Researcher: The target is an HTH hxlR-type domain-containing protein from Alphaproteobacteria.

Target sequence: MTTPAYQDCPVEDALRILTGKWRLLVLFRLCKGPQRFNALQRSLSPVTQKVLTITLRKLEADGLIWRKSANTIPPEVTYGLTEHGAALEPVLDALGRWRMGEADRSRKHTRKVQR

Starting minibinder: SEEEEFEKQKEKLLKELEKEAKKLAVKKDRKSRIFALLYALQYKIVKEMPEGENLNEVYEAFKKSFEKLDKAFEKKQ

A model of the two together, with the target as the first chain:
């Protein structure tokens, strides 16, 4: 029986230390445009409703996202990036590309060597 | 060796980034908390970047986000 020596997805561990792992994932989803709560929850499965609610509250308090609650029946709640949250898009894009590059490392057929 | 020196310098940078992120994260104002997030993201990228990756593109992305945040916070109506 092997004990998992590794609990770290490295990206998630750094986020857990400072802001919680779901904050980055929510911000990444909202880079694609405003989202309703249910759409966010589906795209971030298996996040629970309670955890997502807490995460969104923290992001709103930090000024990174806005929340609009329409006075419709039934009420609709939508979230989106503020100007401050959108300022993080370059870093979020770079992090996403880095993760895609790591997934492609097992493919060594098109390696660039040097200059 | 050069590999040992590189790893020691990387560890030193990571400790500085983590220190800055923690220092700012305890502050209550939005600007400090958002910059703490940027330092935390930089820490994560530096810590996990494989040796063969181009760190310059990552640093440029960080600089762009820092500049955008400064501009967004310094807008006065």
């Amino acid at each position: 029986m092997t004990t998992p020596a590794y609990q770290d997805c490295p990206v998630e561990d750094a986020l857990r230390i400072l802001t919680g792992k779901w904050r980055l994932l929510v911000l990444f989803r909202l880079c694609k445009g405003p989202q309703r709560f249910n759409a966010l929850q589906r795209s971030l499965s298996p996040v629970t409703q309670k955890v997502l609610t807490i995460t969104l509250r923290k992001l709103e308090a930090d000024g990174l996202i806005w929340r609009k609650s329409a006075n419709t029946i039934p009420p609709e709640v939508t979230y989106g990036l503020t100007e401050h949250g959108a300022a993080l898009e370059p870093v979020l894009d770079a992090l996403g590309r880095w993760r895609m590059g790591e997934a492609d490392r097992s493919r060594k057929h098109t390696r660039k060597v040097q200059r | 060796s050069e590999e040992e020196e590189f790893e020691k310098q990387k560890e030193k940078l990571l400790k500085e980034l983590e220190k800055e992120a923690k220092k700012l994260a305890v502050k209550k104002d939005r600007k400090s908390r958002i910059f703490a997030l940027l330092y935390a993201l930089q820490y994560k990228i530096v810590k996990e970047m494989p040796e063969g990756e181009n760190l310059n593109e990552v640093y440029e992305a960080f600089k762009k986000s820092f500049e955008k945040l400064d501009k967004a916070f310094e807008k006065k109506q």

None of these binders has been made or tested, so all structures and binding effects are computed predictions.

With phenylalanine in place of the binder's Lys64, is the candidate predicted to attach better?

Modeller: No, it is predicted to attach less well. Lys64, in the binder's third helix, rests against the target's Pro90. A rigid ring may fit there less easily than a flexible chain, but the candidate has no reliable pose to check. The starting design remains the reference.

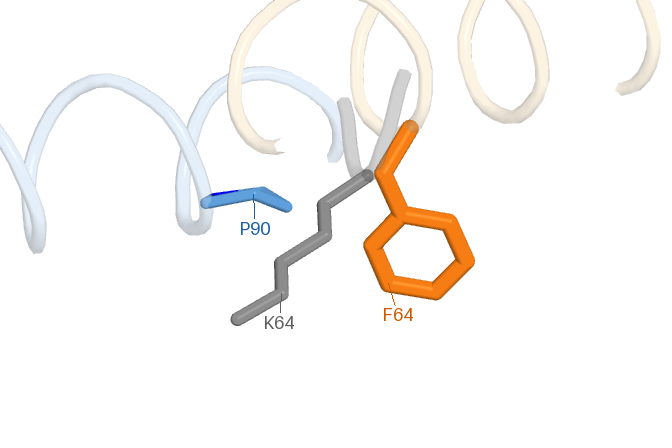
Phenylalanine in place of Lys64 near the target's Pro90, with the old side chain gray, the new one orange and target residues blue. Dashes in these pictures mark polar contacts in a single prediction; the text goes by what most predictions agree on, which may be fewer bonds.

Researcher: What happens with phenylalanine in place of Tyr43, glutamate in place of Lys44 and phenylalanine in place of Leu69?

Modeller: Predicted binding gets much weaker. Tyr43 and Lys44, in the second helix, have no consistent contacts in the reference, while Leu69, in the third, meets the target's His84 and Ala87. The candidate's placement is uncertain, and no single substitution can be blamed.

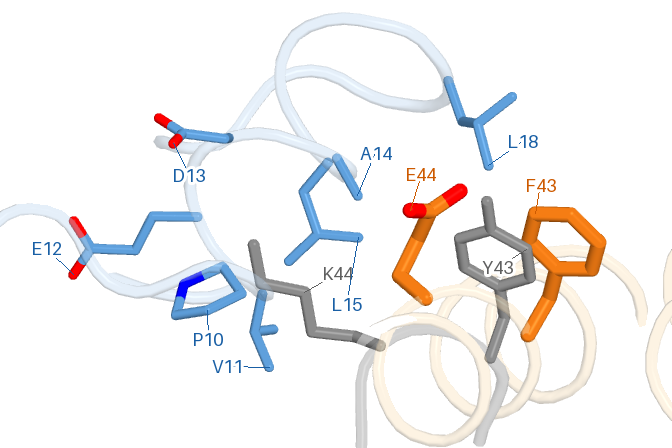
Phenylalanine in place of Tyr43 and glutamate in place of Lys44, near the target's Val11, Leu15 and Leu18.

Researcher: Does the modelled hold change with tryptophan in place of Ala21, serine in place of Leu41 and valine in place of Glu48?

Modeller: Yes, it is predicted to loosen. Of these, only Leu41, in the second helix, steadily touches the target, at Val91. Small, polar serine may cover that nonpolar residue poorly, but with three changes and no dependable pose, that is conjecture.

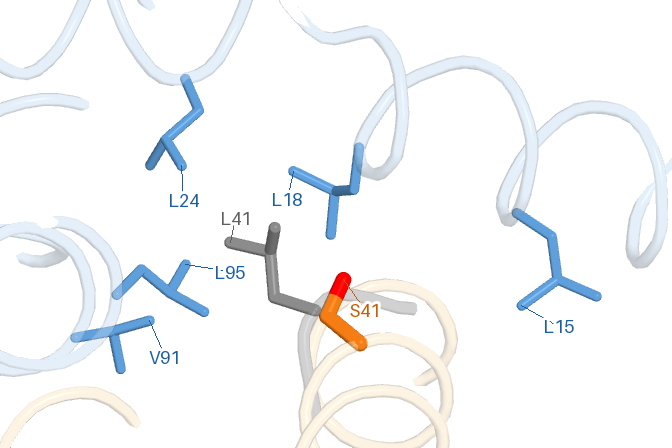
Serine in place of Leu41, near the target's Leu24, Val91 and Leu95.

Researcher: Does predicted binding rise with aspartate in place of Glu53?

Modeller: No, it stays flat in the prediction, so the reference stands. Glu53, in a binder loop, lies against the target's Trp98, which the shorter aspartate hardly reaches. The binder's Met49 also leaves Trp98, while its Leu41 gains the target's Thr19, perhaps compensating.

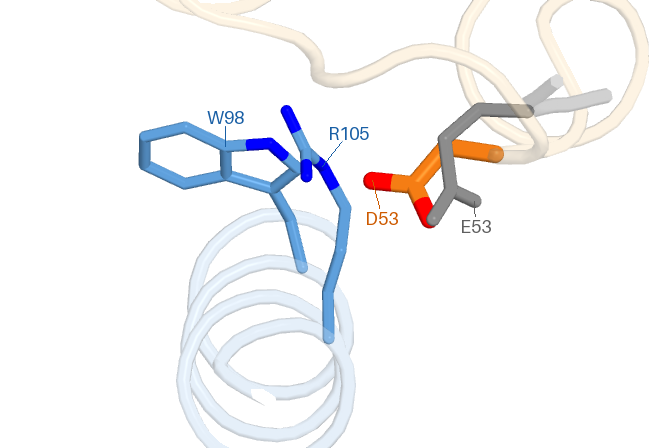
Aspartate in place of Glu53, near the target's Trp98 and Arg105.

Researcher: Do phenylalanine in place of Leu41, lysine in place of Glu53 and isoleucine in place of Ser65 make a better or worse binder?

Modeller: A much worse one is predicted, with no trustworthy pose. Leu41 and Glu53 touch the target's Val91 and Trp98. Ser65, in the third helix, hydrogen-bonds to the target backbone at Ala87 and Val91, which isoleucine's side chain cannot do. Any of the three could be responsible.

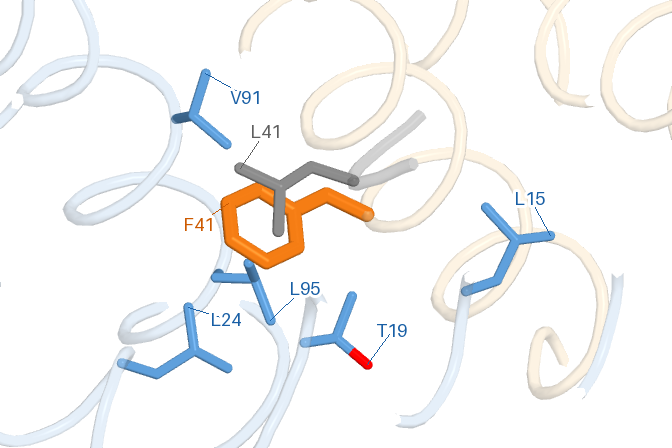
Phenylalanine in place of Leu41, near the target's Thr19, Leu24 and Val91.

Researcher: Verdict on glycine in place of Lys28, leucine in place of Ile45 and alanine in place of Pro50?

Modeller: Predicted to be beneficial, so this becomes the reference. Loop positions 28 and 50 make no lasting contact before or after. In the second helix, Ile45 touches the target's Leu95, whereas leucine also reaches Ala94 and Trp98. Elsewhere, the binder's Leu37 gains the target's Leu88, and its Ala61 leaves Pro90. Broader nonpolar packing plausibly helps, though the three substitutions share the credit.

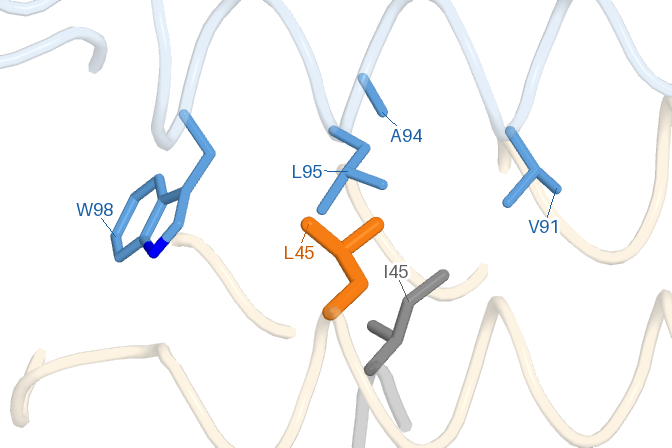
Leucine in place of Ile45, near the target's Ala94, Leu95 and Trp98.

Researcher: With methionine in place of Glu48, is attachment expected to improve?

Modeller: Yes, it is predicted to attach better, and methionine is carried forward. Glu48, in the second helix, touches the target's Arg99 and has a backbone hydrogen bond with Trp98. Methionine packs against both, and its flexible, nonpolar chain probably suits the aromatic ring. The binder's Glu53 gains a hydrogen bond to Trp98, while its Glu57 loses a salt bridge to Arg97.

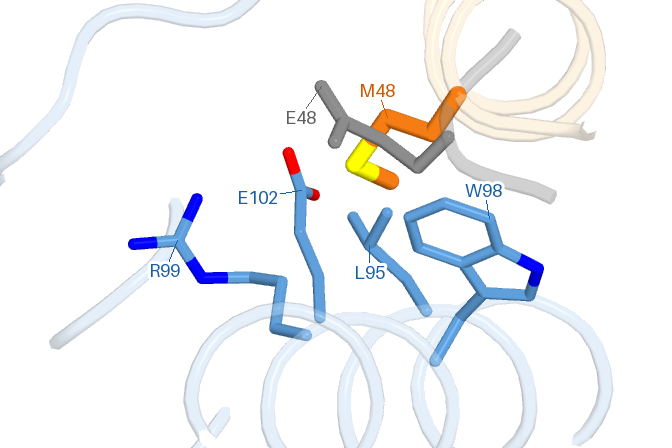
Methionine in place of Glu48, near the target's Trp98 and Arg99.

Researcher: What happens with leucine in place of Lys44?

Modeller: Modelled binding weakens sharply. In this reference, Lys44 lies along the target's Thr19 and Leu24. Leucine only grazes the target's Leu15, the binder shifts, and Glu53 loses its hydrogen bond to Trp98. Lysine's reach may matter more here than added hydrophobicity.

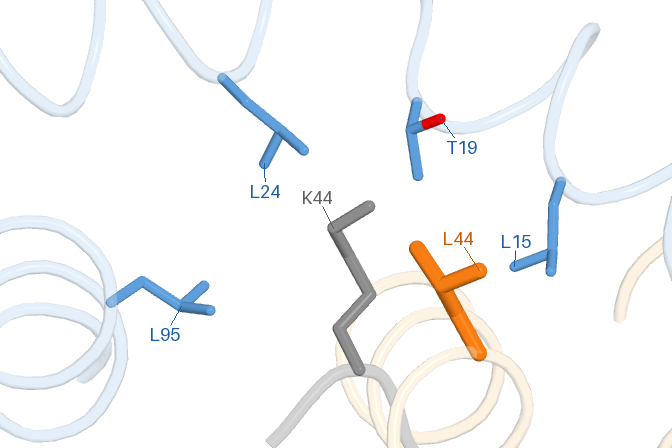
Leucine in place of Lys44, near the target's Leu15, Thr19 and Leu24.

Researcher: Does the predicted hold differ with histidine in place of Lys44, isoleucine in place of Leu45 and leucine in place of Lys64?

Modeller: Yes, much of the predicted hold is lost. Histidine gives up the target's Thr19 and Leu24, isoleucine retains only a faint touch on Leu95, and Leu64 keeps Pro90. The binder moves, making some new contacts but pulling its Leu37 and Leu38 off the target's Leu88 and Val91. Positions 44 and 45 are likely suspects, though neither is isolated.

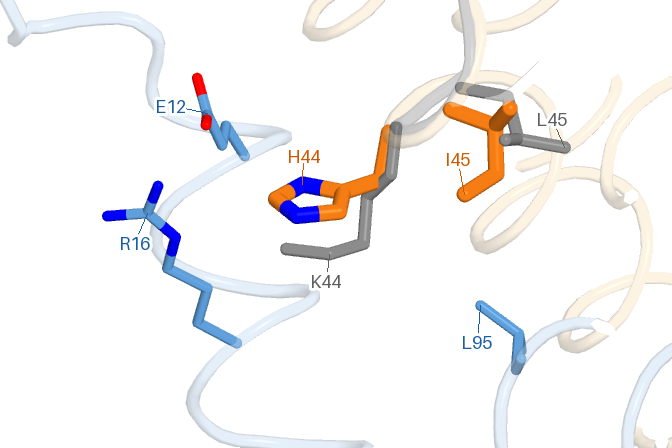
Histidine in place of Lys44 and isoleucine in place of Leu45, near the target's Glu12, Arg16 and Leu95, with the old binder laid onto the new pose.

Researcher: Does computed binding rise with tyrosine in place of Leu41, alanine in place of Leu69 and leucine in place of Phe73?

Modeller: No, it is predicted to fall steeply. Leu41 sits among the target's Thr19, Leu24, Val91 and Leu92, while Leu69 and Phe73, in the third helix, cover its His84. Crowding one patch while thinning another could explain it, but no convincing pose emerges.

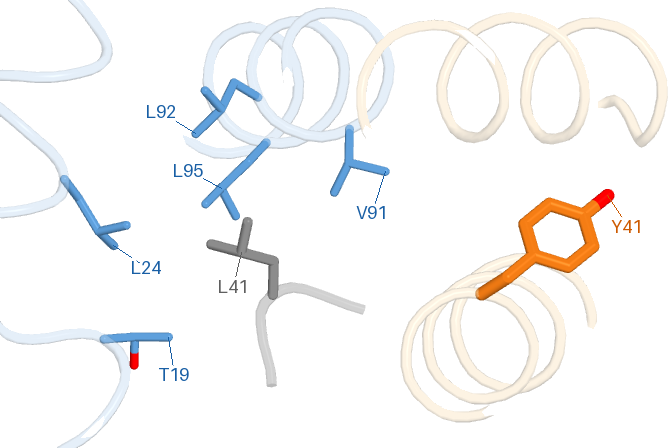
Tyrosine in place of Leu41, laid onto the earlier pose near the target's Thr19, Leu24, Val91 and Leu92.

Researcher: Does alanine in place of Glu18 make a better or worse binder?

Modeller: A better one, by prediction, and it becomes the reference. Glu18, in the first helix, presses on the target's Val11. Alanine just brushes Val11 and Leu15, and the binder's Lys22 gains a hydrogen bond to the target's Cys9 backbone. Removing a charge beside nonpolar residues may let this helix settle.

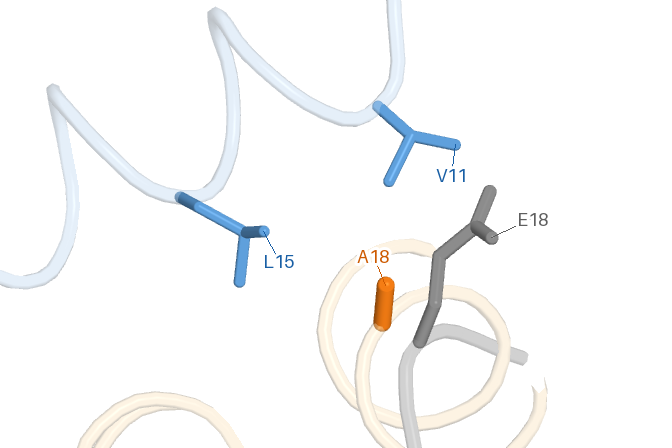
Alanine in place of Glu18, near the target's Val11 and Leu15.

Researcher: Verdict on tyrosine in place of Arg30?

Modeller: Detrimental in the prediction. Arg30, in the second helix, meets the target's Asp62 and Gly63. Tyrosine keeps Gly63 and hydrogen-bonds to His84, but leaves Asp62, and the binder's Ala72 loses His84. A positive charge near that aspartate seems worth more than the new bond.

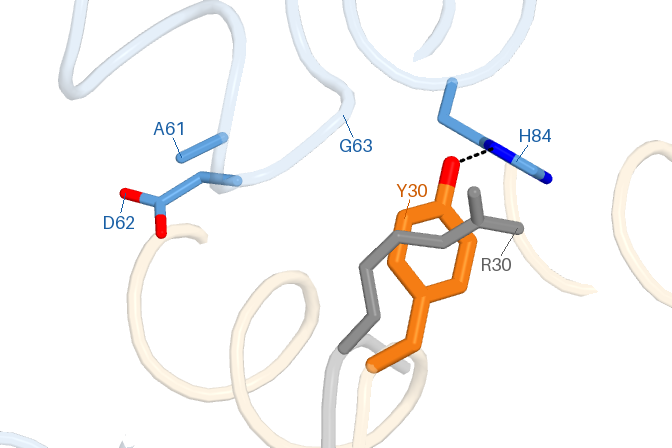
Tyrosine in place of Arg30, near the target's Asp62, Gly63 and His84.

Researcher: With methionine in place of Leu38, does the modelled binder attach better?

Modeller: No, it is expected to attach far less well. Leu38, in the second helix, spans the target's Leu88 and Val91, whereas methionine keeps only Leu88. The binder's Lys22, Leu41 and Val58 also lose contacts, suggesting that leucine's branched shape helps seat the wider interface.

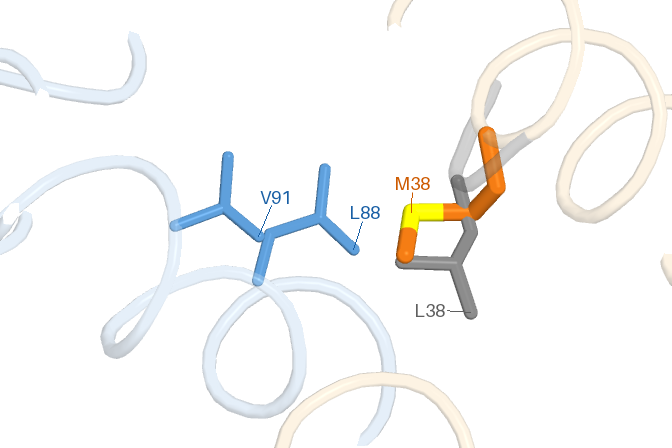
Methionine in place of Leu38, near the target's Leu88 and Val91.

Researcher: What happens with arginine in place of Ala25?

Modeller: Predicted binding becomes far weaker. Ala25, in the first helix, nestles against the target's Leu18, while arginine merely skims Ala14. The binder's Ala36 also loses Leu18, and Lys22 loses its bond to Cys9. A long, charged chain probably cannot fit this close approach.

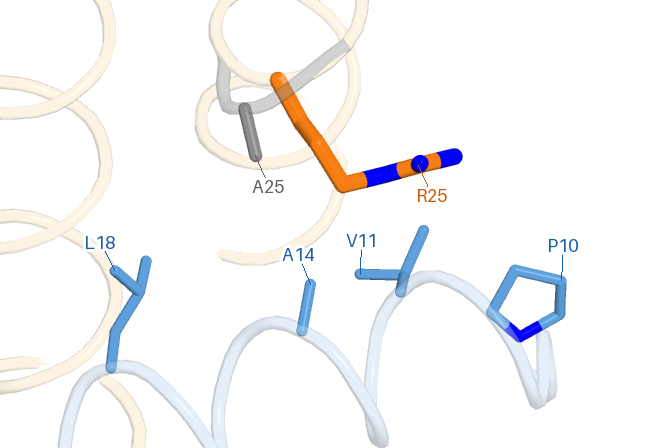
Arginine in place of Ala25, near the target's Ala14 and Leu18.

Researcher: Is the modelled hold any different with isoleucine in place of the binder's Ala61?

Modeller: Not really, it is predicted to stay about the same, and alanine is kept. Ala61, in the third helix, touches the target's Val91, and isoleucine adds Pro90 and Ala94. The binder's Leu41 trades Val91 for Leu88, and its Ala50 reaches Arg105. The extra contacts bring no evident gain.

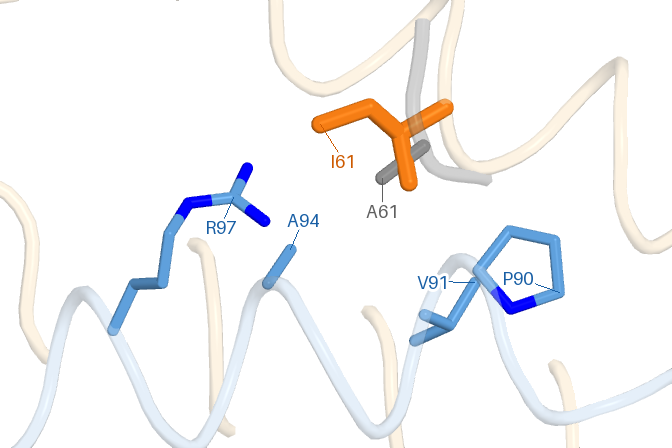
Isoleucine in place of Ala61, near the target's Pro90, Val91 and Ala94.

Researcher: Does predicted binding rise with lysine in place of that same Ala61?

Modeller: No, the prediction stays level. Lysine keeps the target's Val91 and adds Pro90, while the binder's Leu41 and Lys68 lose those residues, respectively. This position seems to have room for varied side chains.

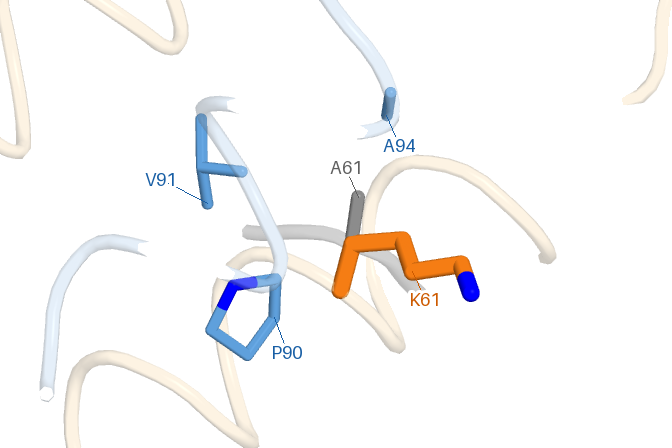
Lysine in place of Ala61, near the target's Pro90 and Val91.

Researcher: Does tyrosine in place of Ser65 make a better or worse binder?

Modeller: A far worse one is predicted. Serine's hydroxyl sits close to the target backbone at Ala87 and Val91, and a bulky ring probably cannot reproduce that hydrogen bonding. That fits the earlier candidate containing isoleucine here, though neither has a credible pose.

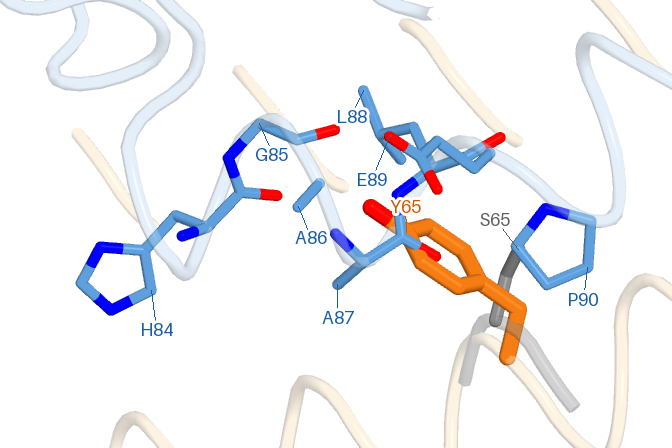
Tyrosine in place of Ser65, laid onto the earlier pose near the target's Ala87, Leu88 and Pro90.

Researcher: Verdict on tyrosine in place of Leu41, by itself?

Modeller: Predicted to be detrimental. Leu41 touches the target's Leu24, Val91 and Leu92. Tyrosine loses Val91 but adds Thr19, Leu27 and Leu95. The binder's Met48 gains Glu102, while its Leu37 leaves Leu88 and its Lys44 leaves Leu24. The larger ring may disturb its neighbours' packing.

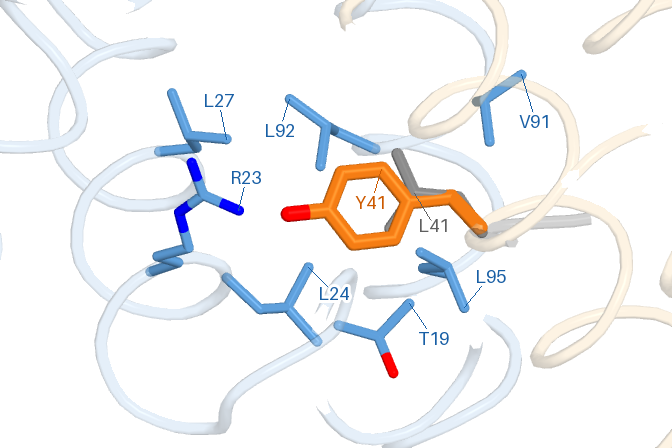
Tyrosine in place of Leu41, near the target's Leu24, Leu27, Leu92 and Leu95.

Researcher: Which design is best overall?

Modeller: The one carrying Ala18, Gly28, Leu45, Met48 and Ala50. It is predicted to bind far better than the start, with a confidently modelled interface.

Final sequence: SEEEEFEKQKEKLLKELAKEAKKLAVKGDRKSRIFALLYALQYKLVKMMAEGENLNEVYEAFKKSFEKLDKAFEKKQ

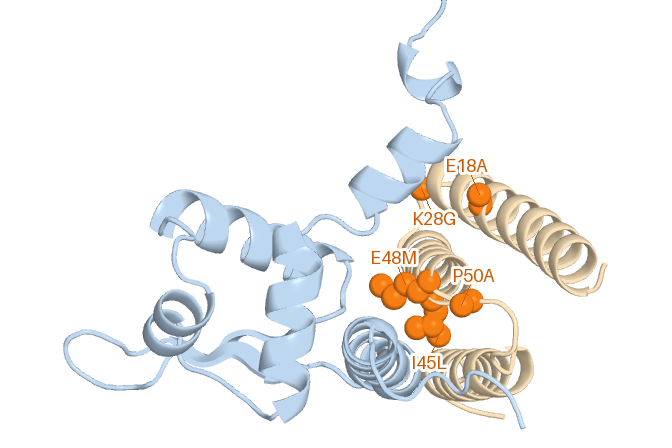
The final complex, with the target pale blue, the binder pale orange and side chains that differ from the start as orange spheres.

Researcher: What does this target want from a binder?

Modeller: The predictions favor well-fitted nonpolar side chains along the binder's second helix: Leu38 on the target's Leu88 and Val91, Leu41 on Leu24, Val91 and Leu92, and Leu45 and Met48 around Trp98. They favor long Lys44 beside the target's Thr19 and Leu24, positive Arg30 and Arg33 near its Asp62, and small, polar Ser65 against its backbone. Alanine suits binder positions 18 and 25, facing the target's Val11 and Leu18, while position 61 is tolerant.

They disfavor bulk at binder positions 25 and 65, aromatic rings at 30, 41 and 64, methionine at 38 and leucine at 44. Extra contacts alone do not improve predicted binding, particularly when neighbours lose theirs.